Reading a helical site: which mutations suit a 71-residue minibinder on a resolvase

The target is an endodeoxyribonuclease resolvase, an enzyme of the family that cuts branched DNA junctions; the chain used here may be one domain of it. The binder is a small designed protein with five short strands and a helix. Every structure and every binding outcome below comes out of computer models of the two chains together, and none of it has been measured at the bench.

Target sequence: MNRLVIAGTIPSVNHMYRNVYVKGRAIKVYSAKARKWFDEAVIQATEWRLQNKWQTSKDKVIVKIWFYYPNAIKRDTHNGLKILLDALEDARIYENDKTALPHVMDYVIDRRRPRVEIELERYE

Starting binder: DEDPARVRIYIDRRDPNDLIFIVKNLKTGKSIEARRKGPKKTVSMYFPDKKKYKRMPLAEAMEKMYEYVLR

Modelled complex:
């Protein structure tokens, strides 16, 4: 099974969220950059699911993740996991990300083609 | 044709409050689209054959658009 590839870079923590004020209370929502990445991720993951005939899982799925960053700027891969796993849920890789078992395998600098590569394994 | 690799998905983001999701079969030229206004989680899809709008989650809409262009 080929890797799921999501083009681009998950936004940094500083660019992940913005405040929206509802009845005087601040609630955090995805920034414009994060929403853009999320929508692209959902589309690319859904396209991958349809092309590979992946059946939506109700059970545990091992999510192996490789980050390909555009530069050597300080990284916090943990901050990118939530948005990634949420996108895979919305793409129906699994019904709920509570069964997603993320494994960050490596990060690499690739200036020409920043992306996230993912291998999915059913837990057996 | 049975080769789904000839199907491409695009997002028209020229209006950030009215996103257009487009699925196109590059081999036949057949295409279809769905729209998402504002911050909604669902998209509105018009099926030309049924002359009806249907609202659904994005991934479901993509499934239906994908199936449509491969017919």
């Amino acid at each position: 099974m080929n890797r799921l590839v999501i083009a681009g870079t998950i936004p940094s923590v500083n660019h992940m969220y913005r405040n929206v004020y509802v009845k005087g209370r601040a609630i955090k929502v995805y920034s414009a950059k994060a929403r853009k990445w999320f929508d692209e991720a959902v589309i690319q993951a859904t396209e991958w699911r349809l092309q590979n005939k992946w059946q939506t899982s109700k059970d545990k799925v091992i999510v192996k993740i490789w980050f390909y960053y555009p530069n050597a700027i300080k990284r916090d891969t943990h901050n990118g996991l939530k948005i990634l796993l949420d996108a895979l849920e919305d793409a129906r890789i699994y019904e709920n990300d509570k069964t997603a078992l993320p494994h960050v395998m490596d990060y690499v600098i690739d200036r020409r083609r920043p992306r996230v590569e993912i291998e999915l394994e059913r837990y057996e | 044709d049975e080769d789904p690799a000839r199907v491409r998905i695009y997002i028209d983001r020229r209006d950030p409050n009215d996103l257009i999701f487009i699925v196109k079969n590059l081999k036949t030229g057949k295409s279809i689209e769905a729209r998402r206004k504002g911050p909604k989680k669902t998209v509105s899809m018009y099926f030309p054959d049924k002359k009806k709008y249907k609202r659904m989650p994005l991934a479901e809409a993509m499934e239906k658009m994908y199936e449509y262009v491969l017919r």

The site is mostly helical. V42 and I43 give it an oily patch, with T46 and L50 further along. Around that patch the surface is heavily charged: D39, E40, E47 and D90 are acidic, while R35, K36, R49, K53 and R92 are basic. A binder therefore has to bury some greasy side chains and also match charges around them.

The starting binder does this with two surfaces. From its strands, I9 packs against I43 and E47, I11 and F21 both rest on I43, and R36 pairs with D39 although R35, another positive charge, is close by. R13, in a loop, pairs with E40. From its helix, L58 covers V42, M62 reaches I43 and T46, E63 pairs with R49, and Y66 lies on L50. A59 sits where the helix passes A91 and R92.

Each variant below is compared with the reference, meaning the best design so far. Residue roles are given for the reference current at that point.

1. The first variant carries two mutations, I to V at position 9 and A to K at position 59. I9 is a strand residue packed on the target's I43 and E47, and A59 is a small helix residue against A91 and R92. The pair makes a poorer predicted binder, so the starting design remains the reference. The model does not settle on a placement that can be trusted, so no new contacts can be read for either residue. One plausible reason is that lysine brings a long, positive side chain close to the target's own R92, but the two mutations are not separated here.

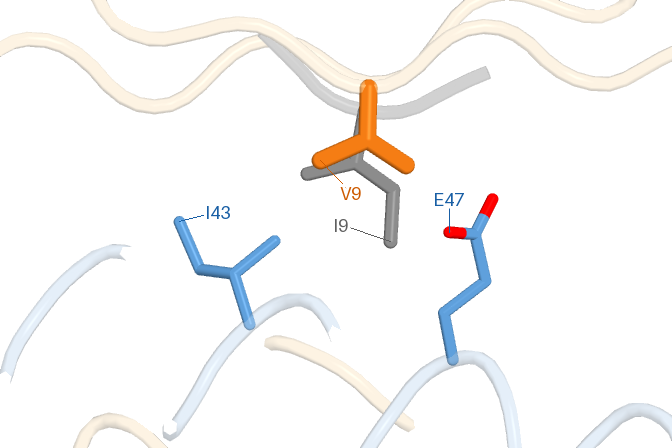
Close-up of I to V at binder position 9, laid onto the earlier design's pose, with the old side chain in gray, the new one in orange and target residues I43 and E47 in blue. In every panel, a dashed line is a polar contact in that particular model; only those that persist from model to model count as bonds in the text.

2. Next come S to L at position 44, on a strand, and E to D at position 60, on the helix. Neither original residue has a steady contact with the target. Predicted binding is stronger, and this variant becomes the reference. L44 still touches nothing on the target, while D60 now forms a salt bridge with R92. Nearby, A59 also packs on T46, and Y66 gains a hydrogen bond to E47. The new charge pairing is the likeliest contributor, although the contacts cannot rule out a share for L44.

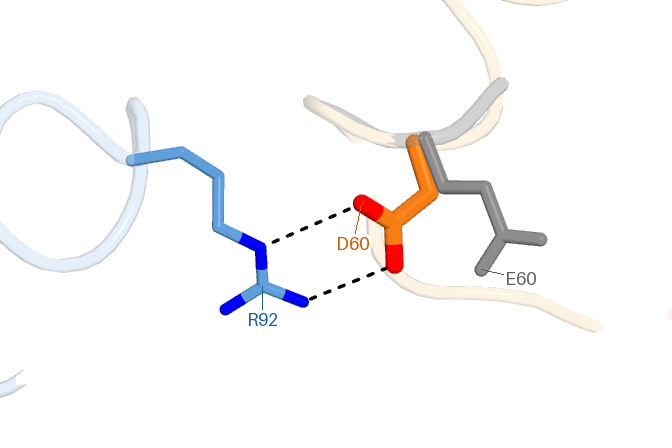
Close-up of E to D at binder position 60, with target residue R92.

3. This variant combines R to F at position 13 with A to R at position 59. In the reference, R13 packs on K36 and pairs with E40, and A59 nestles against T46 and A91. The combination is predicted to be very harmful, and the reference stays. F13 lies on K36 and E40 but has no charge to offer E40. R59 packs on D90 and R92, with its positive charge close to that of R92. F21 and I11 pick up extra contacts, yet E63 loses its packing on L50 and Y66 its hydrogen bond. Lost charge pairing at 13 and repulsion at 59 could both contribute, and this pair cannot apportion the blame.

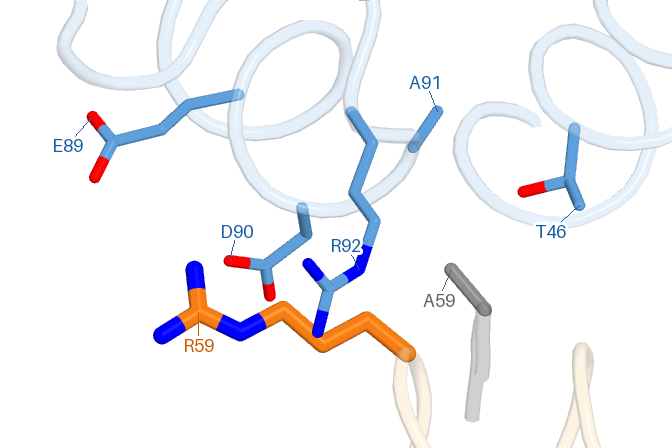
Close-up of A to R at binder position 59, with target residues T46, E89, D90, A91 and R92.

4. Here D becomes R at position 3, in the loop near the start of the binder, where the aspartate has no steady contact with the target. Predicted binding is essentially unchanged, so the mutation is not carried forward. R3 makes no steady contact either. The hydrogen bond from Y66 to E47 disappears in this model without a visible cost. A side chain that meets nothing on the target before or after the swap would be expected to matter little.

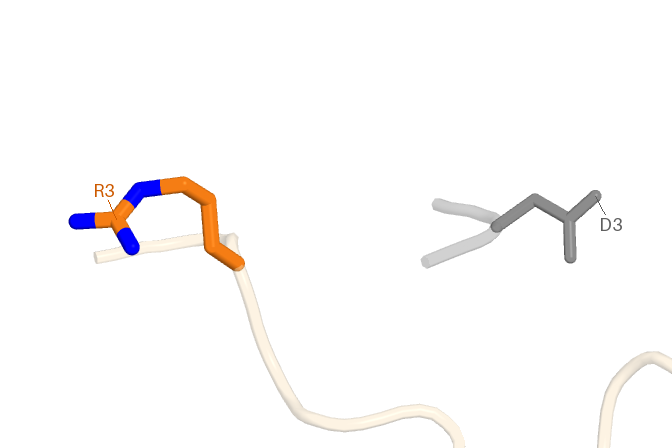
Close-up of D to R at binder position 3, with the old binder laid onto the new pose and no target residue close enough to be drawn.

5. Two conservative mutations are paired: R to K at position 13 and D to E at position 60. R13 packs on K36 and pairs with E40, and D60 holds the salt bridge with R92. The result is a poorer predicted binder, and the reference stands. K13 keeps the salt bridge with E40, but E60 has no steady contact with the target. I9 also loses its packing on I43. The charge at 60 is the same, but glutamate is longer, and here it does not keep the pairing with R92; that is a reasonable suspect, pending a test of K13 without E60.

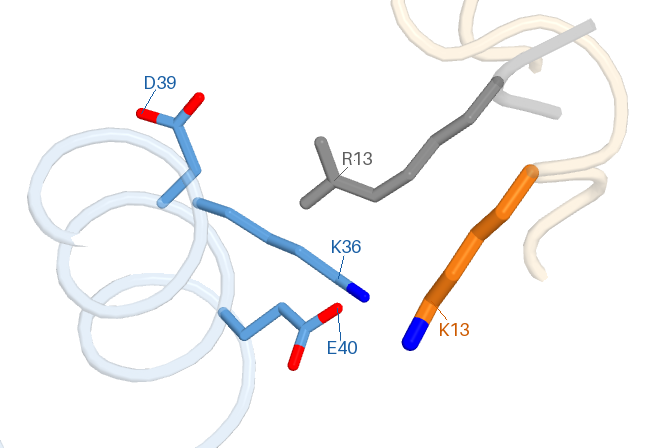
Close-up of R to K at binder position 13, with target residues K36, D39 and E40.

6. R to K at position 13 returns, this time with K to E at position 52, a strand residue that has no steady contact with the target. R13 again starts out packed on K36 and paired with E40. This variant comes out level with the reference, which is kept. K13 holds the salt bridge with E40 and gives up the packing on K36, and E52 touches nothing steadily. Since lysine and arginine are both positive, the simplest reading is that either can serve E40. It also shifts suspicion for the previous result towards E60, unless E52 is quietly compensating.

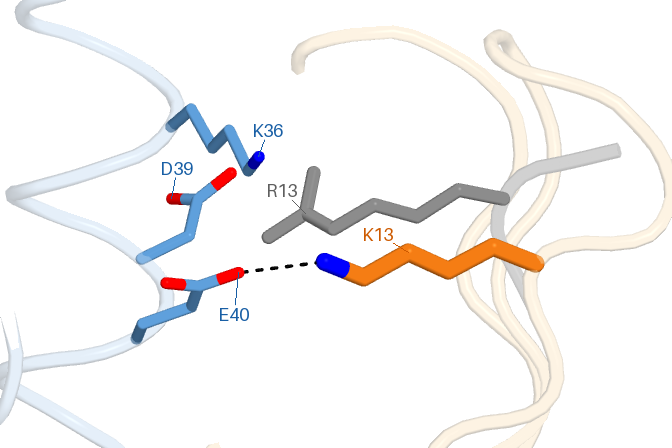
Close-up of R to K at binder position 13 in the variant that also carries K to E at position 52, with target residues K36, D39 and E40.

7. Now R goes to K at position 36 and Y to N at position 66. R36, on a strand, pairs with D39 while sitting near the like-charged R35; Y66, on the helix, packs on L50 and hydrogen-bonds to E47. The two together are predicted to be harmless, with no gain, so neither is kept. K36 retains the salt bridge with D39, and the close approach to R35 is no longer seen. N66 has no steady contact at all. Keeping the positive charge at 36 probably helps to hold things level, but the contacts do not explain why losing the tyrosine costs nothing here.

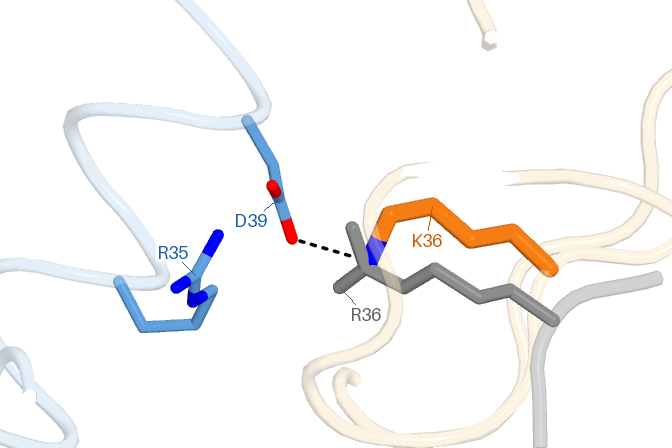
Close-up of R to K at binder position 36, with target residues R35 and D39.

8. R to K at position 36 is tried again, alongside P to A at position 4, a loop residue without a steady target contact. R36 has the same role as before, paired with D39 and close to R35. Predicted binding is improved, and this variant becomes the new reference, carrying A4 and K36. K36 still pairs with D39 and still sits near R35, and A4 touches nothing steadily. Elsewhere, N17 gains a hydrogen bond to R35, while I9 loses I43 and Y66 loses E47. These contacts do not clearly account for the gain, and the two mutations cannot be separated.

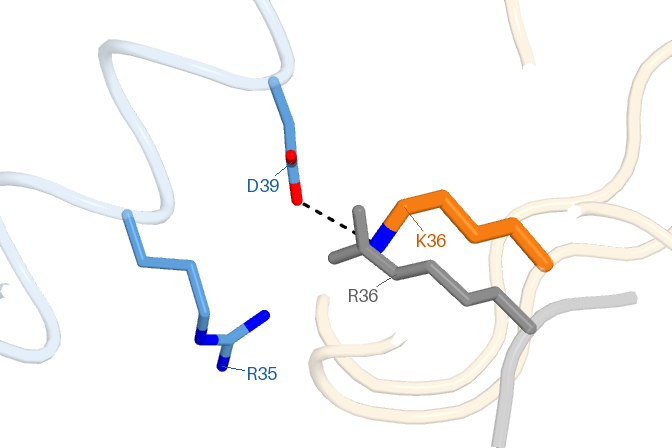
Close-up of R to K at binder position 36 in the variant that also carries P to A at position 4, with target residues R35 and D39.

9. A single mutation follows, F to K at position 21. F21 is an aromatic strand residue resting on I43. This is a poorer predicted binder, and the reference is unchanged. K21 still lies against I43, so contact alone is not the issue. R13 regains packing on K36, and the hydrogen bond from N17 to R35 is lost. A likely reason is polarity: a charged lysine is a poor partner for an oily isoleucine.

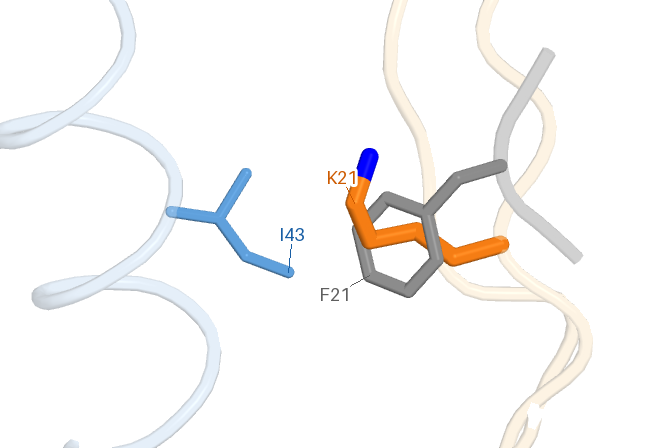
Close-up of F to K at binder position 21, with target residue I43.

10. P to L at position 39 is combined with D to E at position 60. P39, in a loop, only grazes R35, and D60 pairs with R92. Predicted binding is weaker, so both mutations are dropped. L39 does pack on R35, but E60 has no steady contact with the target, and N17 loses its hydrogen bond to R35. The lost pairing with R92 is again the likelier cause, since extra packing at 39 evidently does not make up the difference.

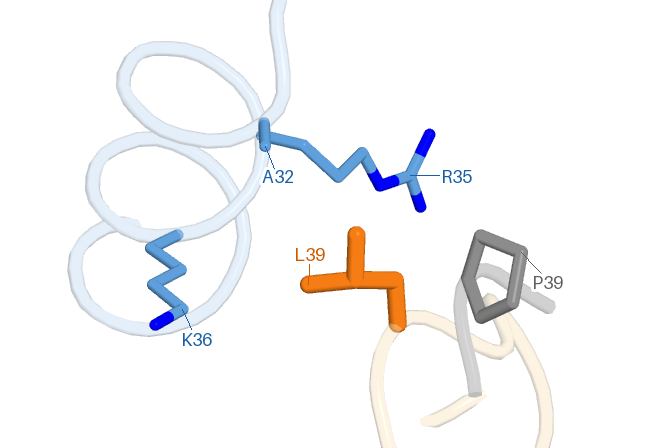
Close-up of P to L at binder position 39, with target residues A32, R35 and K36.

11. D to E at position 1 keeps the charge and lengthens the side chain. D1, at the very start of the binder, makes only a marginal contact with K53. The outcome is no real change, and the reference is retained. E1 has no steady contact with the target. A faint contact at a chain end probably contributes little to begin with.

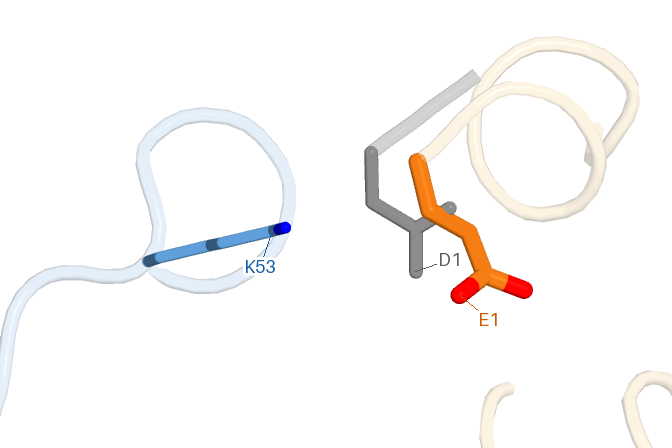
Close-up of D to E at binder position 1, with target residue K53.

12. A to R at position 59 is now tested alone. A59 packs on T46 and A91, at a point where the helix lies close to the target. The mutation is predicted to be very harmful, and the alanine stays. R59 packs on the acidic D90, but the whole binder shifts. K41 loses its salt bridge with D90, E63 loses its packing on L50, and N17 loses its hydrogen bond. Size is the likely problem: a long side chain seems not to fit where a methyl group did, and a nearby acid does not rescue it.

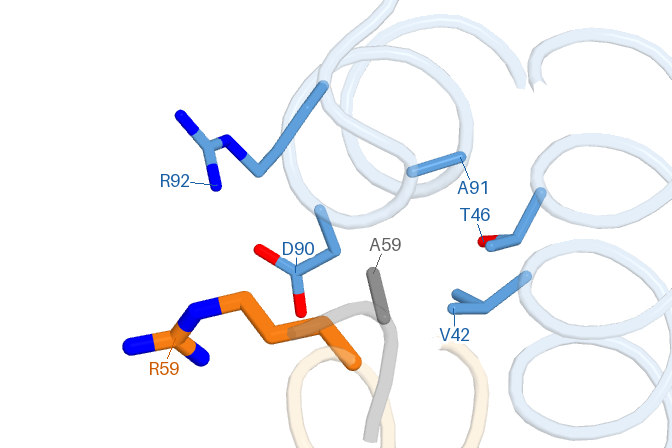
Close-up of A to R at binder position 59, with target residues V42, T46, D90, A91 and R92.

13. The pair R to K at position 13 and D to E at position 60 is repeated on the current reference. R13 packs on and pairs with E40, and D60 pairs with R92. Once more it is a poorer predicted binder, and the reference holds. K13 keeps its salt bridge with E40, whereas E60 only brushes R92. N17 also loses its hydrogen bond to R35. The pattern fits a preference for the shorter acid at 60, though glutamate has not been tried there by itself.

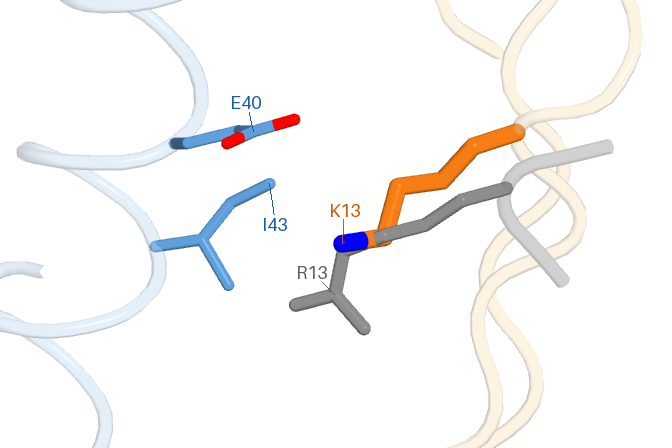
Close-up of R to K at binder position 13 on the later reference, with target residues E40 and I43.

14. K to V at position 36 removes a charge. K36 pairs with D39 and tolerates R35 nearby. Predicted binding is reduced, and the lysine is kept. V36 has no steady contact with the target, and I11, L58 and N17 each lose one as well. The likely reason is plain: valine cannot form a salt bridge with D39.

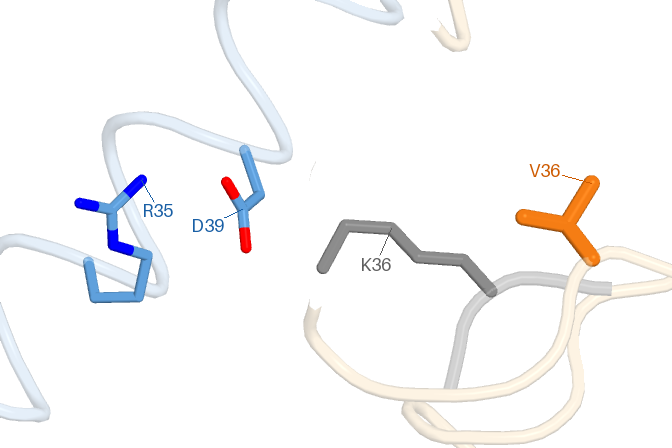
Close-up of K to V at binder position 36, with target residues R35 and D39.

15. L to H at position 58 changes a greasy helix residue that packs on V42. The drop in predicted binding is large, and the reference remains as it was. The model finds no placement for this variant worth trusting, so what H58 touches cannot be said. Histidine is more polar than leucine, which probably makes it a poor match for an oily patch.

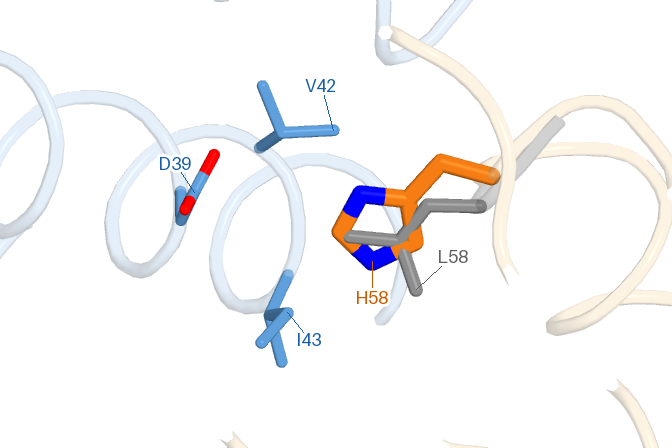
Close-up of L to H at binder position 58, with target residues D39, V42 and I43.

16. F to I at position 21 is paired with K to R at position 41. F21 rests on I43, and K41, in a loop, pairs with D90. Predicted binding is unchanged, so the reference does not move. I21 still packs on I43, and R41 keeps the salt bridge while also packing on D90. Both swaps preserve chemical character, oily for oily and positive for positive, which probably explains the tie.

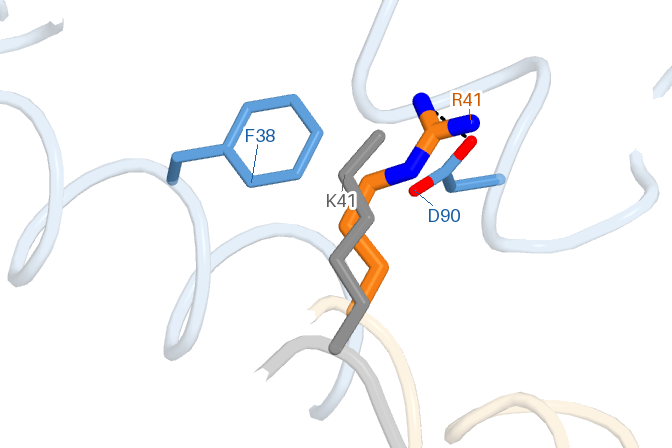
Close-up of K to R at binder position 41, with target residues F38 and D90.

17. D to E at position 1 comes back together with K to I at position 36. D1 grazes K53, and K36 pairs with D39. This is a far poorer predicted binder, and neither mutation is retained. E1 still grazes K53, but I36 has no steady contact with the target, and R13 and N17 each lose one. As E1 is neutral by itself, the loss most likely traces to the missing positive charge at 36.

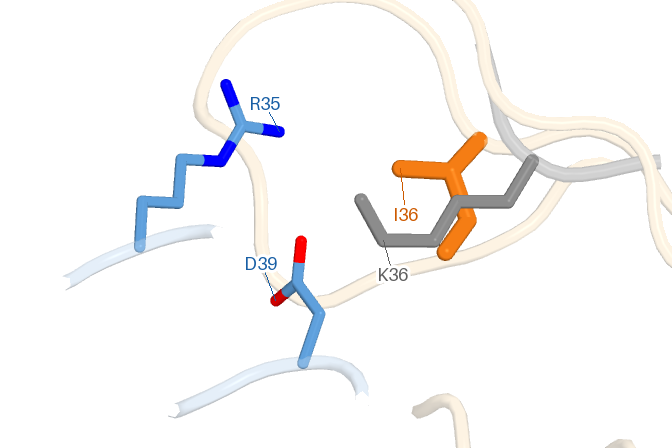
Close-up of K to I at binder position 36, with target residues R35 and D39.

18. Two helix positions change at once, L to D at position 58 and Y to K at position 66. L58 packs on V42, and Y66 packs on L50. The pair is predicted to be severely harmful, and the reference is kept. As with H58, no trustworthy placement emerges, so no new contacts can be described. An acid facing the oily V42 is a likely cause, but the part played by K66 is not isolated.

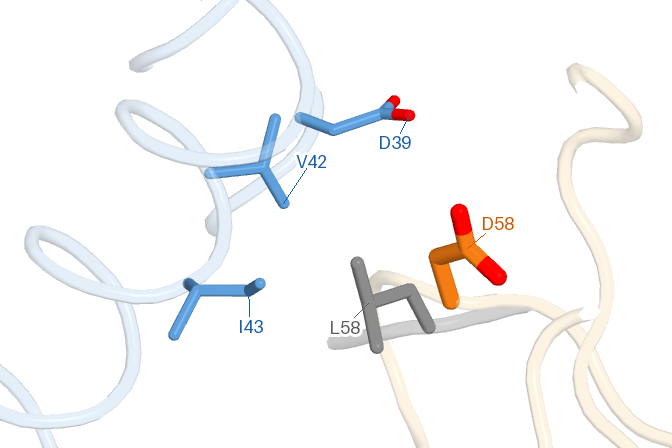
Close-up of L to D at binder position 58, laid onto the earlier design's pose, with target residues D39, V42 and I43.

19. I to T at position 11 swaps an oily strand residue, packed on I43, for a smaller polar one. Predicted binding is much stronger, and this variant becomes the reference. T11 packs on K36 and hydrogen-bonds to it. Near the start of the chain, E2 now pairs with K53 and packs on L50, and the backbone of A5 hydrogen-bonds to Q51. In exchange, R13 loses its contacts with E40 and I9 its packing on E47. A polar side chain probably suits the charged K36 better than isoleucine does, and the mutation stands alone, so the gain belongs to it.

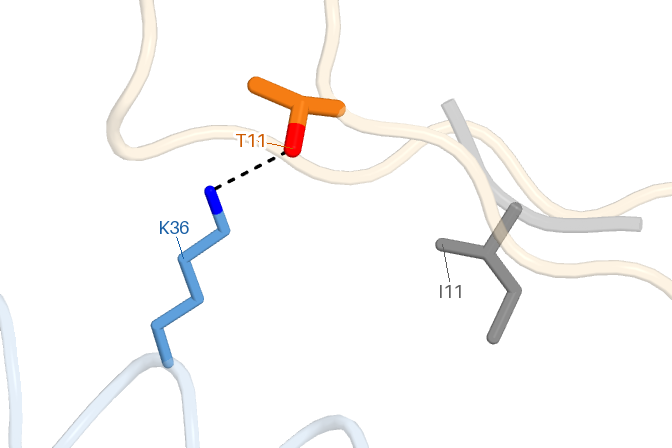
Close-up of I to T at binder position 11, with the old binder laid onto the new pose and target residue K36.

That last variant is the best design overall, and a far better predicted binder than the starting one. It differs from the start by A4, T11, K36, L44 and D60.

Final binder: DEDAARVRIYTDRRDPNDLIFIVKNLKTGKSIEARKKGPKKTVLMYFPDKKKYKRMPLADAMEKMYEYVLR

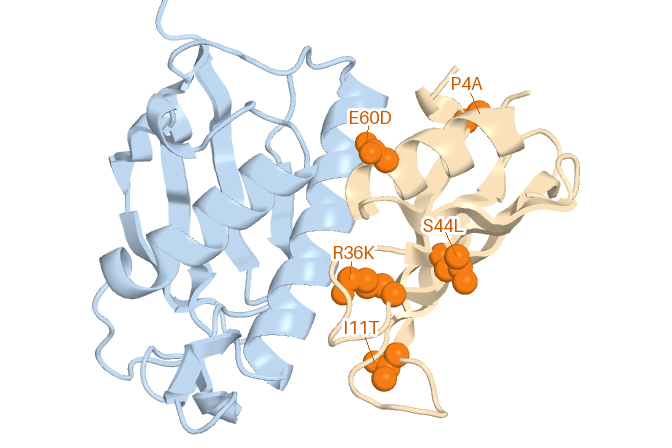
The whole final complex, with the target in pale blue, the binder in pale orange and the side chains that differ from the start shown as orange spheres.

What does this target want from a binder? The predictions favor an oily center first. L58 covers V42 and I43, and both polar replacements tried there go with large losses, one of them alone. Position 21 also faces I43: phenylalanine and isoleucine look interchangeable, while lysine is worse. M62, I9 and V7 add to this patch in the final model, but M62 and V7 are never varied, and I9 is varied only alongside a change at 59.

Around that center, charge matching matters. Position 36 wants a positive side chain for D39; arginine and lysine both serve, and the oily replacements lose. Position 60 seems to want aspartate for R92, since glutamate appears in three weaker variants, always with a partner mutation. A positive residue at 41 suits D90. E63 pairs with R49 throughout the best designs but is never tested.

Position 11 favors threonine beside K36, the clearest single gain. Position 59 should stay small: arginine is strongly disfavored by itself, and lysine fares poorly in company. Position 13 tolerates lysine or arginine, but its pairing with E40 is absent from the final model, so it looks less essential than it first appears. Y66 is similarly uncertain, because asparagine there costs nothing when paired with K36.

The things to avoid, then, are polar or acidic groups over V42, a lysine over I43, long side chains at 59 and the loss of positive charge opposite D39. Swaps at positions 1 and 3, at the edge of the interface, are predicted to change little.